# A nanobody against an SCP2 domain-containing protein

Target, an SCP2 domain-containing protein: MLEILLTMQQRLDASPHLLRLGKLFCETVLIEVEDRSFYLQFRDGHLVSITPGPSAKTPWRFALRTDKAALAAFWEPVPKPGFHDIFGLVKIGRGRIDGDILALVKNLRFFKEFMALGRPAAGGEKPA

Starting nanobody (VHH): QVQLQESGGGLVQAGGSLRLSCAASGSTSSAEGMGWYRQAPGKQRELVAHSLSPGIKFYADSVKGRFTISRDNAKNTVYLQMNSLKPEDTAVYYCNAIIYPGDGGWKEYWGQGTQVTVSS

The site was largely helical, combining a hydrophobic surface (target Phe87, Ile97, Ile101, Leu102, Val105 and Leu108) with two positive charges, target Lys106 and Arg109. The nanobody covered the hydrophobic surface with its CDR2 and CDR3 loops and part of its framework, while its Glu108 and Glu32, respectively, paired with the charges.

Residues belong to the binder unless marked as the target's, and numbering is sequential along each chain, not by an antibody scheme. The structures and binding effects described, however plausible, were computed and not measured.

## CDR2 and the hydrophobic surface

The first candidate combined I56L and F58P in CDR2, where Ile56 had rested on target Phe87 and Phe58 on target Ile97 and Ile101. All told, this variant was predicted to bind more weakly than the starting design. It could not be placed reliably on the target. Proline removes both the aromatic ring and a backbone hydrogen-bond donor, a possible cost, although the two replacements were not separated.

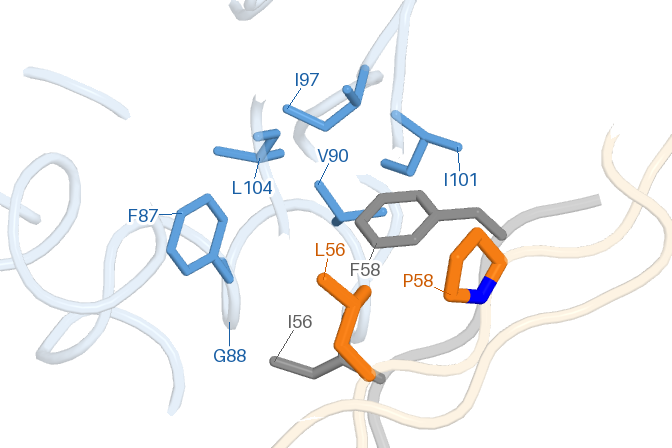
I56L and F58P near target Phe87, Ile97 and Ile101, with old side chains gray, new ones orange and target residues blue. Here and below, any dashes link polar atoms that lie close in one sampled model; the description keeps to bonds found in a majority of the models.

Next came L52M with the CDR3 replacement I98W. Leu52 had touched target Val105 and Leu108, and Ile98 target Leu102, Val105 and Lys106. In the model, this variant engaged the target less strongly than the starting design did. No dependable arrangement emerged, but tryptophan may have been too bulky for a position already close to three target residues.

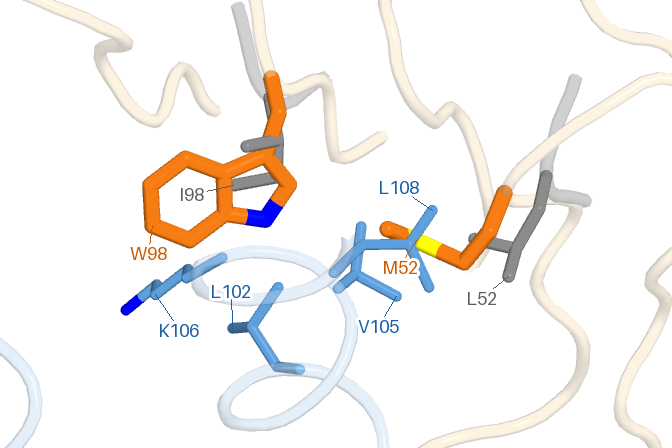
L52M and I98W, overlaid on the earlier pose, beside target Leu102, Val105, Lys106 and Leu108.

G33E and L52E introduced two acids, one where Gly33 of CDR1 had grazed target Val105, the other where Leu52 had met target Val105 and Leu108. As a result, predicted affinity decreased. The complex was too uncertain to yield contacts, though burying carboxylates against hydrocarbon would plausibly be costly.

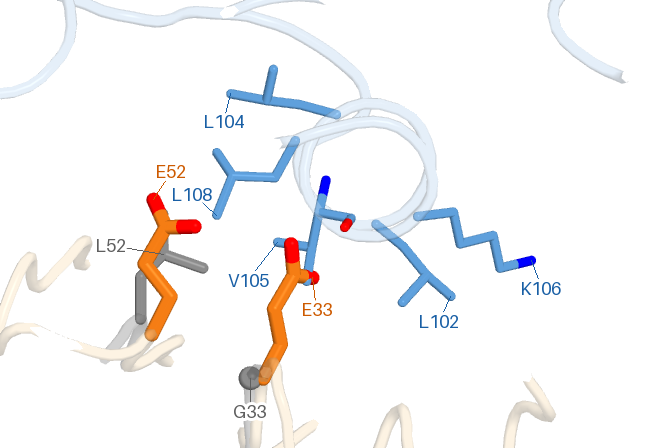
G33E and L52E, overlaid on the earlier pose, beside target Val105 and Leu108.

## CDR3 and the surroundings of target Lys106

Y100F was paired with D103Y. Tyr100 had lain against target Arg109 and hydrogen-bonded to the backbone of target Val105, Lys106 and Leu108, whereas Asp103 had no lasting partner. With both swapped in, the nanobody ended up a weaker predicted binder. Its position on the target was unresolved, so the loss of a hydroxyl could not be distinguished from the effect of the added tyrosine.

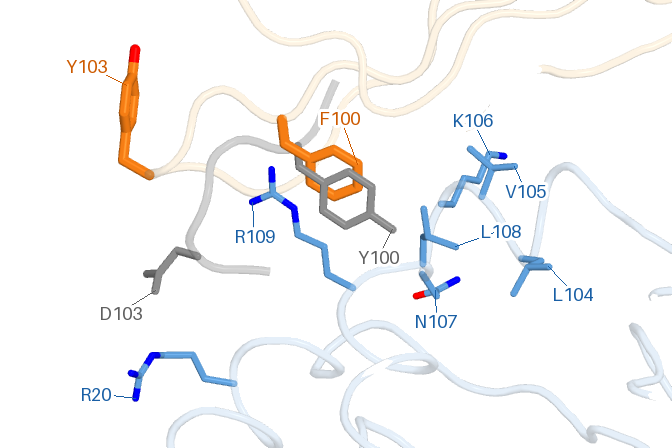
Y100F and D103Y, overlaid on the earlier pose, with target Arg20, Val105, Lys106, Leu108 and Arg109.

E108D alone shortened the acid that had packed against target Lys106 and formed a salt bridge with it. With E108D in place, the modelled target was engaged less well than by the starting design. No trustworthy pose was found. The charge was unchanged, suggesting that reach or geometry mattered in this version of the loop.

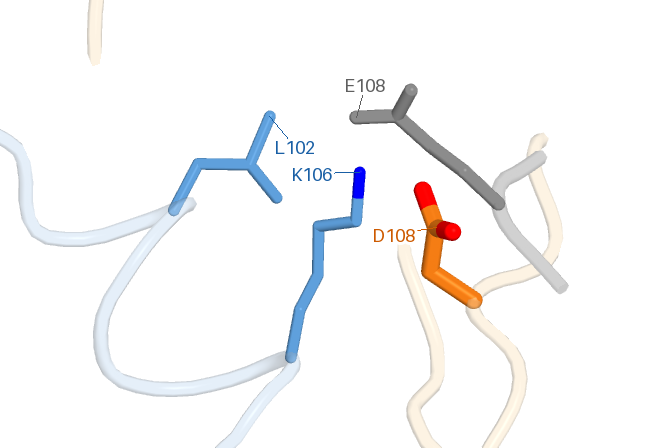
E108D beside target Leu102 and Lys106.

G104P replaced a CDR3 glycine that had only brushed target Arg20 and Leu21. Given this replacement, the nanobody was expected to bind better. Pro104 itself merely skimmed target Arg20, but Trp106 now reached target Leu24 and Glu32 reached target Leu108. Proline restricts the backbone and may have steadied a useful loop shape. This candidate became the best design so far and the basis for the next replacements.

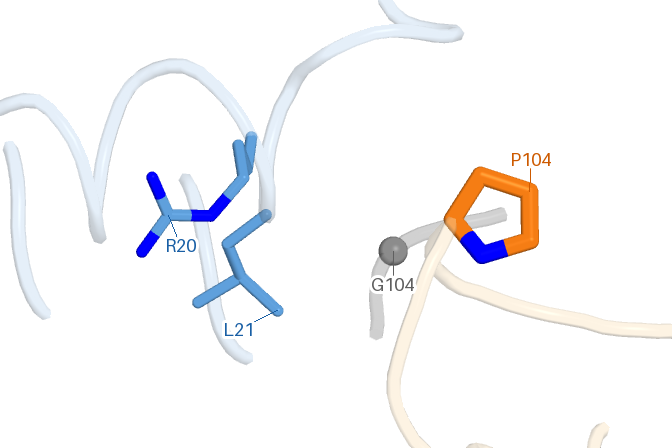
G104P near target Arg20 and Leu21.

L52I was then combined with E108D. Here Leu52 had touched target Leu108, and Glu108 still paired with target Lys106. The variant was computed to engage the target less strongly than the best design so far did. Ile52 met target Val105 and Leu108, and Asp108 kept the salt bridge. However, Glu32 parted from target Leu108, Ile98 from target Leu102, and Tyr100 from the backbone of target Lys106. The shorter acid may have held its partner at the expense of neighbouring contacts.

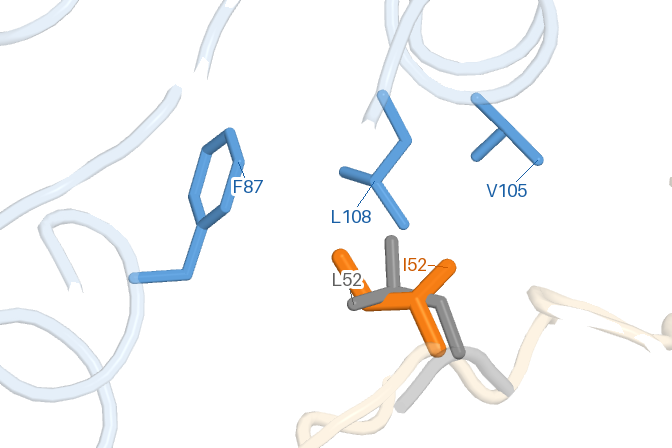
L52I among target Phe87, Val105 and Leu108.

The following candidate repeated L52I and E108D together with I98V and W106G. Ile98 had contacted target Leu102, Val105 and Lys106. Trp106 had leaned on target Leu24 and Lys106, hydrogen-bonding to that lysine's backbone and to target Asn107. As a result of the four replacements, predicted affinity increased, and all were carried forward.

Ile52 now touched target Phe87, Val105 and Leu108, Val98 retained target Val105 and Lys106, and Asp108 kept the salt bridge. Gly106 formed a backbone-to-backbone hydrogen bond with target Lys106. Only I98V and W106G distinguished this candidate from the previous one, so together the smaller residues may have let CDR3 settle in a way that suited the shorter acid.

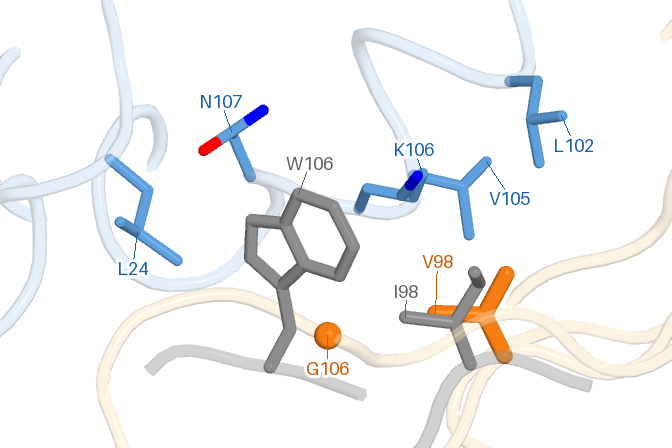
I98V and W106G with target Leu24, Leu102, Val105, Lys106 and Asn107.

Y100K exchanged the tyrosine that lay on target Arg109 and hydrogen-bonded along the target backbone from Val105 to Arg109. With lysine swapped in, predicted binding ended up much like that of the best design so far. Lys100 found no steady partner, and the salt bridge from Glu32 to target Arg109 disappeared. The contacts did not explain why these losses cost so little. Tyr100 was retained.

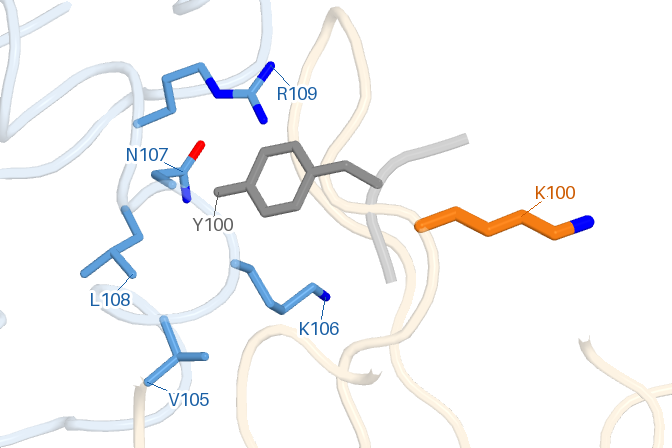
Y100K along the target stretch from Val105 to Arg109.

F58L and G105L put leucines in both CDR2 and CDR3. Phe58 had covered target Ile97 and Ile101, while Gly105 had scarcely reached target Leu21 and Lys106. With the pair in place, predicted engagement was worse than for the best design so far. Leu58 kept both isoleucine contacts and Leu105 met target Leu24, but two hydrogen bonds vanished, from the Pro54 backbone to target Lys91 and from Tyr100 to the backbone of target Arg109. The added packing apparently did not compensate.

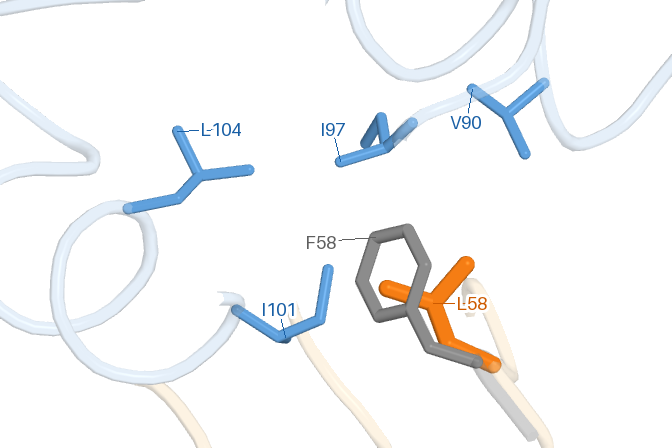
F58L beside target Val90, Ile97, Ile101 and Leu104.

G106I and D108L altered two partners of target Lys106: the glycine bonded to its backbone and the aspartate paired with its charge. Given these replacements, the nanobody was expected to bind far worse. Ile106 lay against target Arg109 instead, and the binder's Leu108 touched the lysine without a salt bridge. His50, Ile52 and Val98 also lost contact with target Ile101, Val105 and Lys106, respectively. Hydrophobic bulk seemed a poor substitute for these polar links.

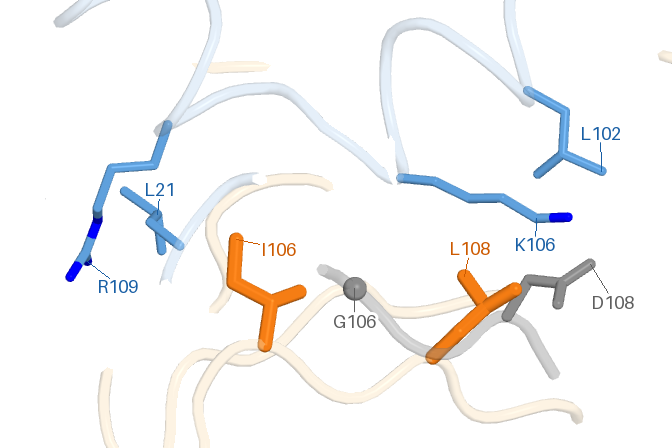
G106I and D108L with target Leu21, Leu102, Lys106 and Arg109.

G106R and D108E gave those same partners of target Lys106 longer, charged side chains. All told, the variant bound more weakly in the prediction. Arg106 packed against the lysine and bonded to its backbone, but Glu108 touched it without a salt bridge. Despite gains elsewhere, including Pro54 on target Phe87 and Tyr100 on target Leu21, the same His50, Ile52 and Val98 contacts were lost. Bulk at binder position 106 may have disturbed the fit in both candidates.

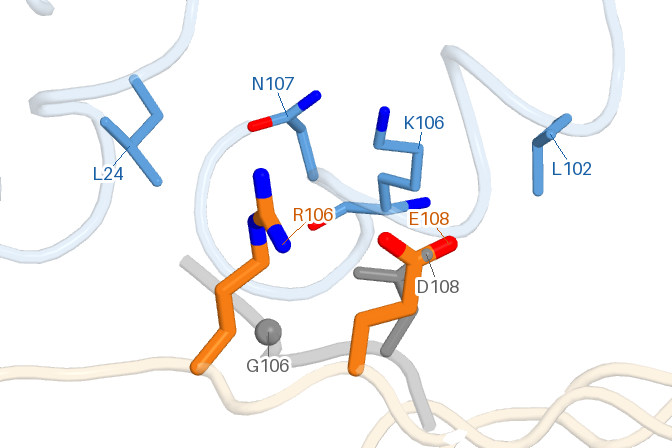
G106R and D108E near target Leu24, Lys106 and Asn107, with the earlier binder overlaid on the new pose.

## CDR2 and the surroundings of target Phe87

G33S and I56V were small changes, to a glycine that grazed target Val105 and an isoleucine resting on target Phe87 and Val90. The modelled variant engaged the target more strongly than the best design so far did, and both replacements were kept. Ser33 remained marginal, Val56 added target Lys91 to its contacts, and Tyr100 lost its bond to the backbone of target Val105. Valine may have seated CDR2 better, although serine's contribution was not separated.

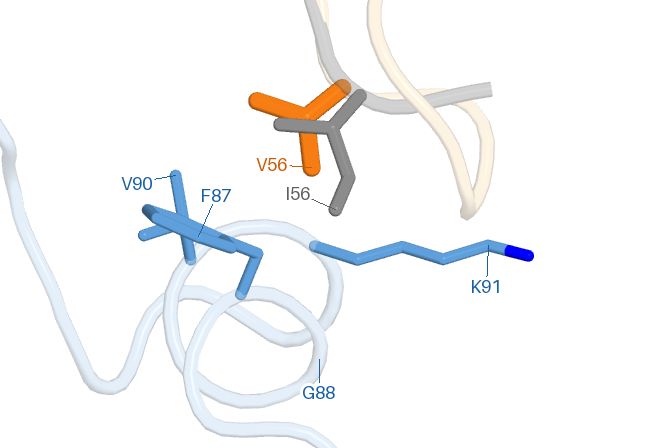
I56V against target Phe87, Gly88, Val90 and Lys91.

I52L restored the original leucine where Ile52 had touched target Phe87 and Leu108. As a result, computed affinity decreased. Leu52 met target Val105 and Leu108 but missed the phenylalanine, while Pro104 gained target Leu24. This lone replacement indicated a preference for isoleucine in this setting, perhaps because its branching directed it toward target Phe87.

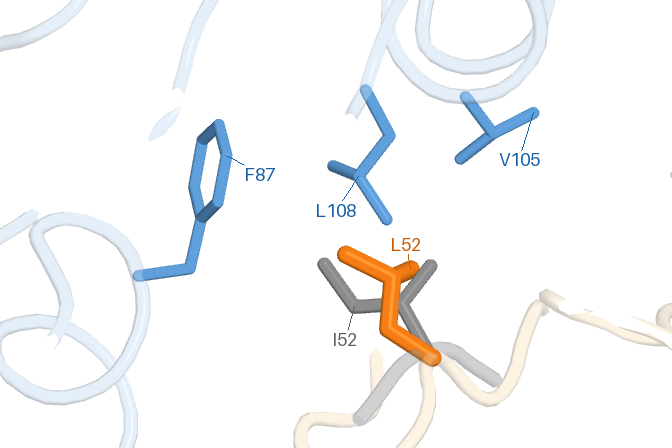
I52L among target Phe87, Val105 and Leu108.

G55D came with F58I. Gly55 had no regular contact, and Phe58 lay over target Ile97 and Ile101. With both swapped in, the nanobody was predicted to bind about as well as the best design so far, which stayed unchanged. Asp55 formed a salt bridge with target Lys91, Ile58 kept both isoleucine contacts, and Pro104 reached target Leu24. Meanwhile Leu47 lost target Ile101, and Lys64 approached the like charge of target Arg96. Gains and losses may have cancelled.

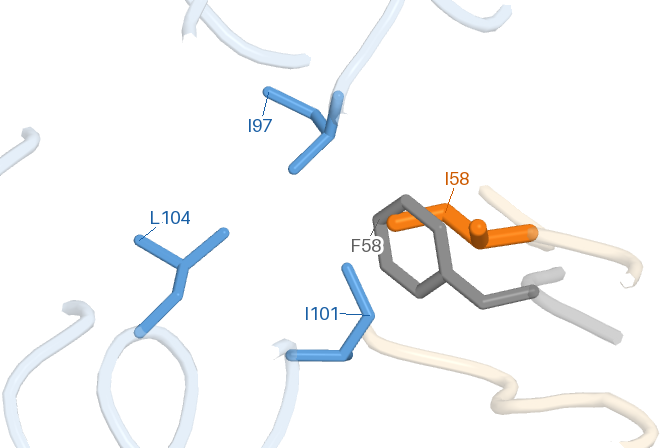
F58I beside target Ile97, Ile101 and Leu104.

## CDR2 and CDR3 together

Another candidate combined I52E, F58Y, P101H and G106A. Ile52 had touched target Phe87 and Leu108, Phe58 the two target isoleucines, and Gly106 the backbone of target Lys106, while Pro101 had no steady partner. With all four in place, predicted engagement was far worse. The binder shifted on the target, Glu52 kept only target Leu108, and Ala106 lost the backbone bond. Tyr58 preserved its packing and His101 remained free. Charge on the hydrophobic surface and loss of the glycine were plausible causes, neither isolated.

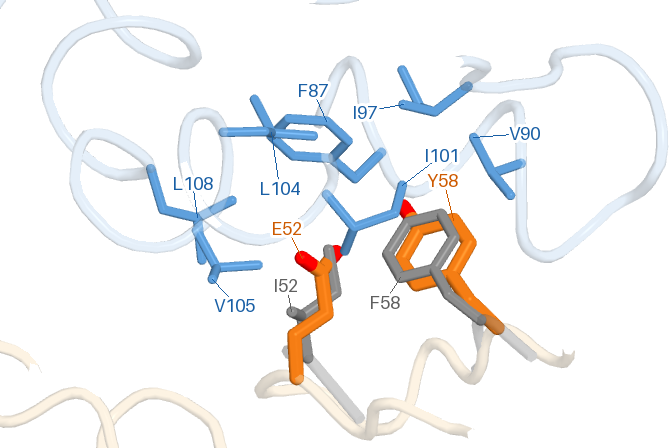
I52E and F58Y with target Phe87, Ile97, Ile101 and Leu108.

F58I was also tried with G102A, P104A and D108N. Phe58 had packed against target Ile97 and Ile101, Pro104 against target Lys23, and Asp108 against target Lys106, while Gly102 had no lasting contact. Given this set, the nanobody was expected to bind worse. Ile58 and Asn108 kept those partners, Ala102 stayed free, and Ala104 only brushed target Leu21. Losing the proline's rigidity, the aromatic ring or the negative charge could each have contributed.

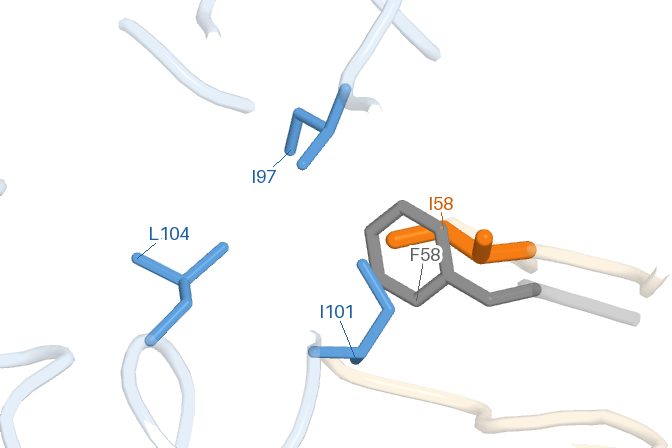
F58I near target Ile97, Ile101 and Leu104.

G55D was paired with I99V, at two positions that had made no steady contact with the target. All told, this variant was predicted to bind more strongly, and both replacements were adopted. Asp55 again formed a salt bridge with target Lys91, while Val99 stayed out of contact. Phe58 extended to target Leu104, and Pro104 reached target Leu24. The charge pair was the likelier explanation, though an indirect effect of Val99 could not be excluded.

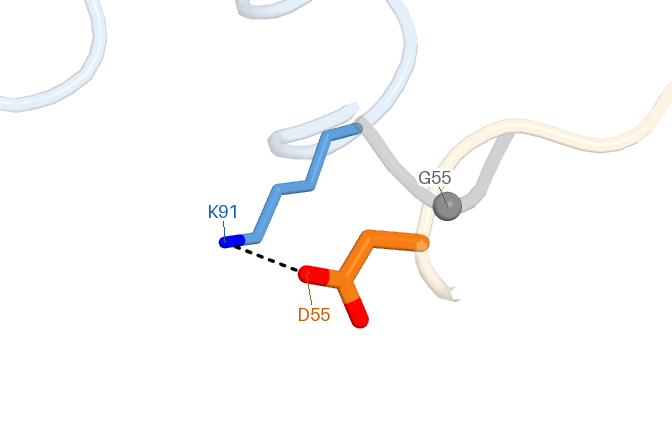
G55D beside target Lys91.

## The interface as a whole

That candidate was the best overall, with far better predicted binding than the start. It carried G33S, L52I, G55D, I56V, I98V, I99V, G104P, W106G and E108D.

Final nanobody: QVQLQESGGGLVQAGGSLRLSCAASGSTSSAESMGWYRQAPGKQRELVAHSISPDVKFYADSVKGRFTISRDNAKNTVYLQMNSLKPEDTAVYYCNAVVYPGDPGGKDYWGQGTQVTVSS

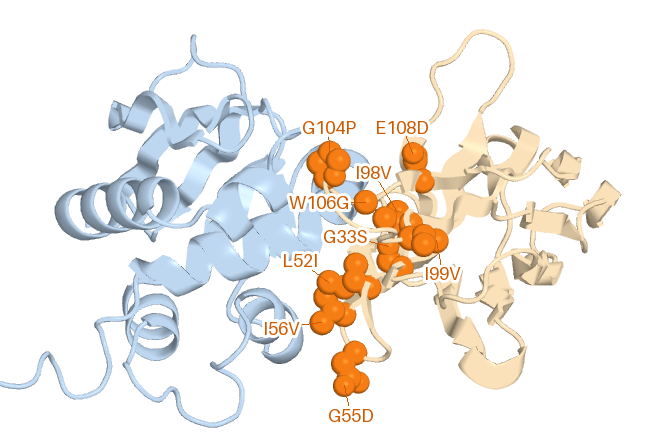
The final complex, with the target pale blue, the binder pale orange and side chains that differ from the start as orange spheres.

The predictions favored a hydrophobic centre of modestly sized side chains: Ile52 and Val56 around target Phe87, and Val98 on target Val105 and Lys106. Aromatic Phe58 covered target Ile97, Ile101 and Leu104. Tyr37, Leu47, His50 and Trp110, never varied, completed the packing. Around this centre, acids met positive charges, with Glu32, Asp55, Asp103 and Asp108 pairing with target Arg109, Lys91, Arg20 and Lys106, respectively.

In CDR3, the predictions favored proline at 104 and a glycine at 106 that bonded to the target backbone. Tyr100 also bonded to that backbone, although lysine was tolerated there. They disfavored candidates with an acid at 52, tryptophan at 98, a larger residue in place of Gly106 or no charge at 108, although each was tested only alongside other replacements. Even a conservative change depended on its neighbours, since Asp108 was favored only in the company of smaller residues at 98 and 106.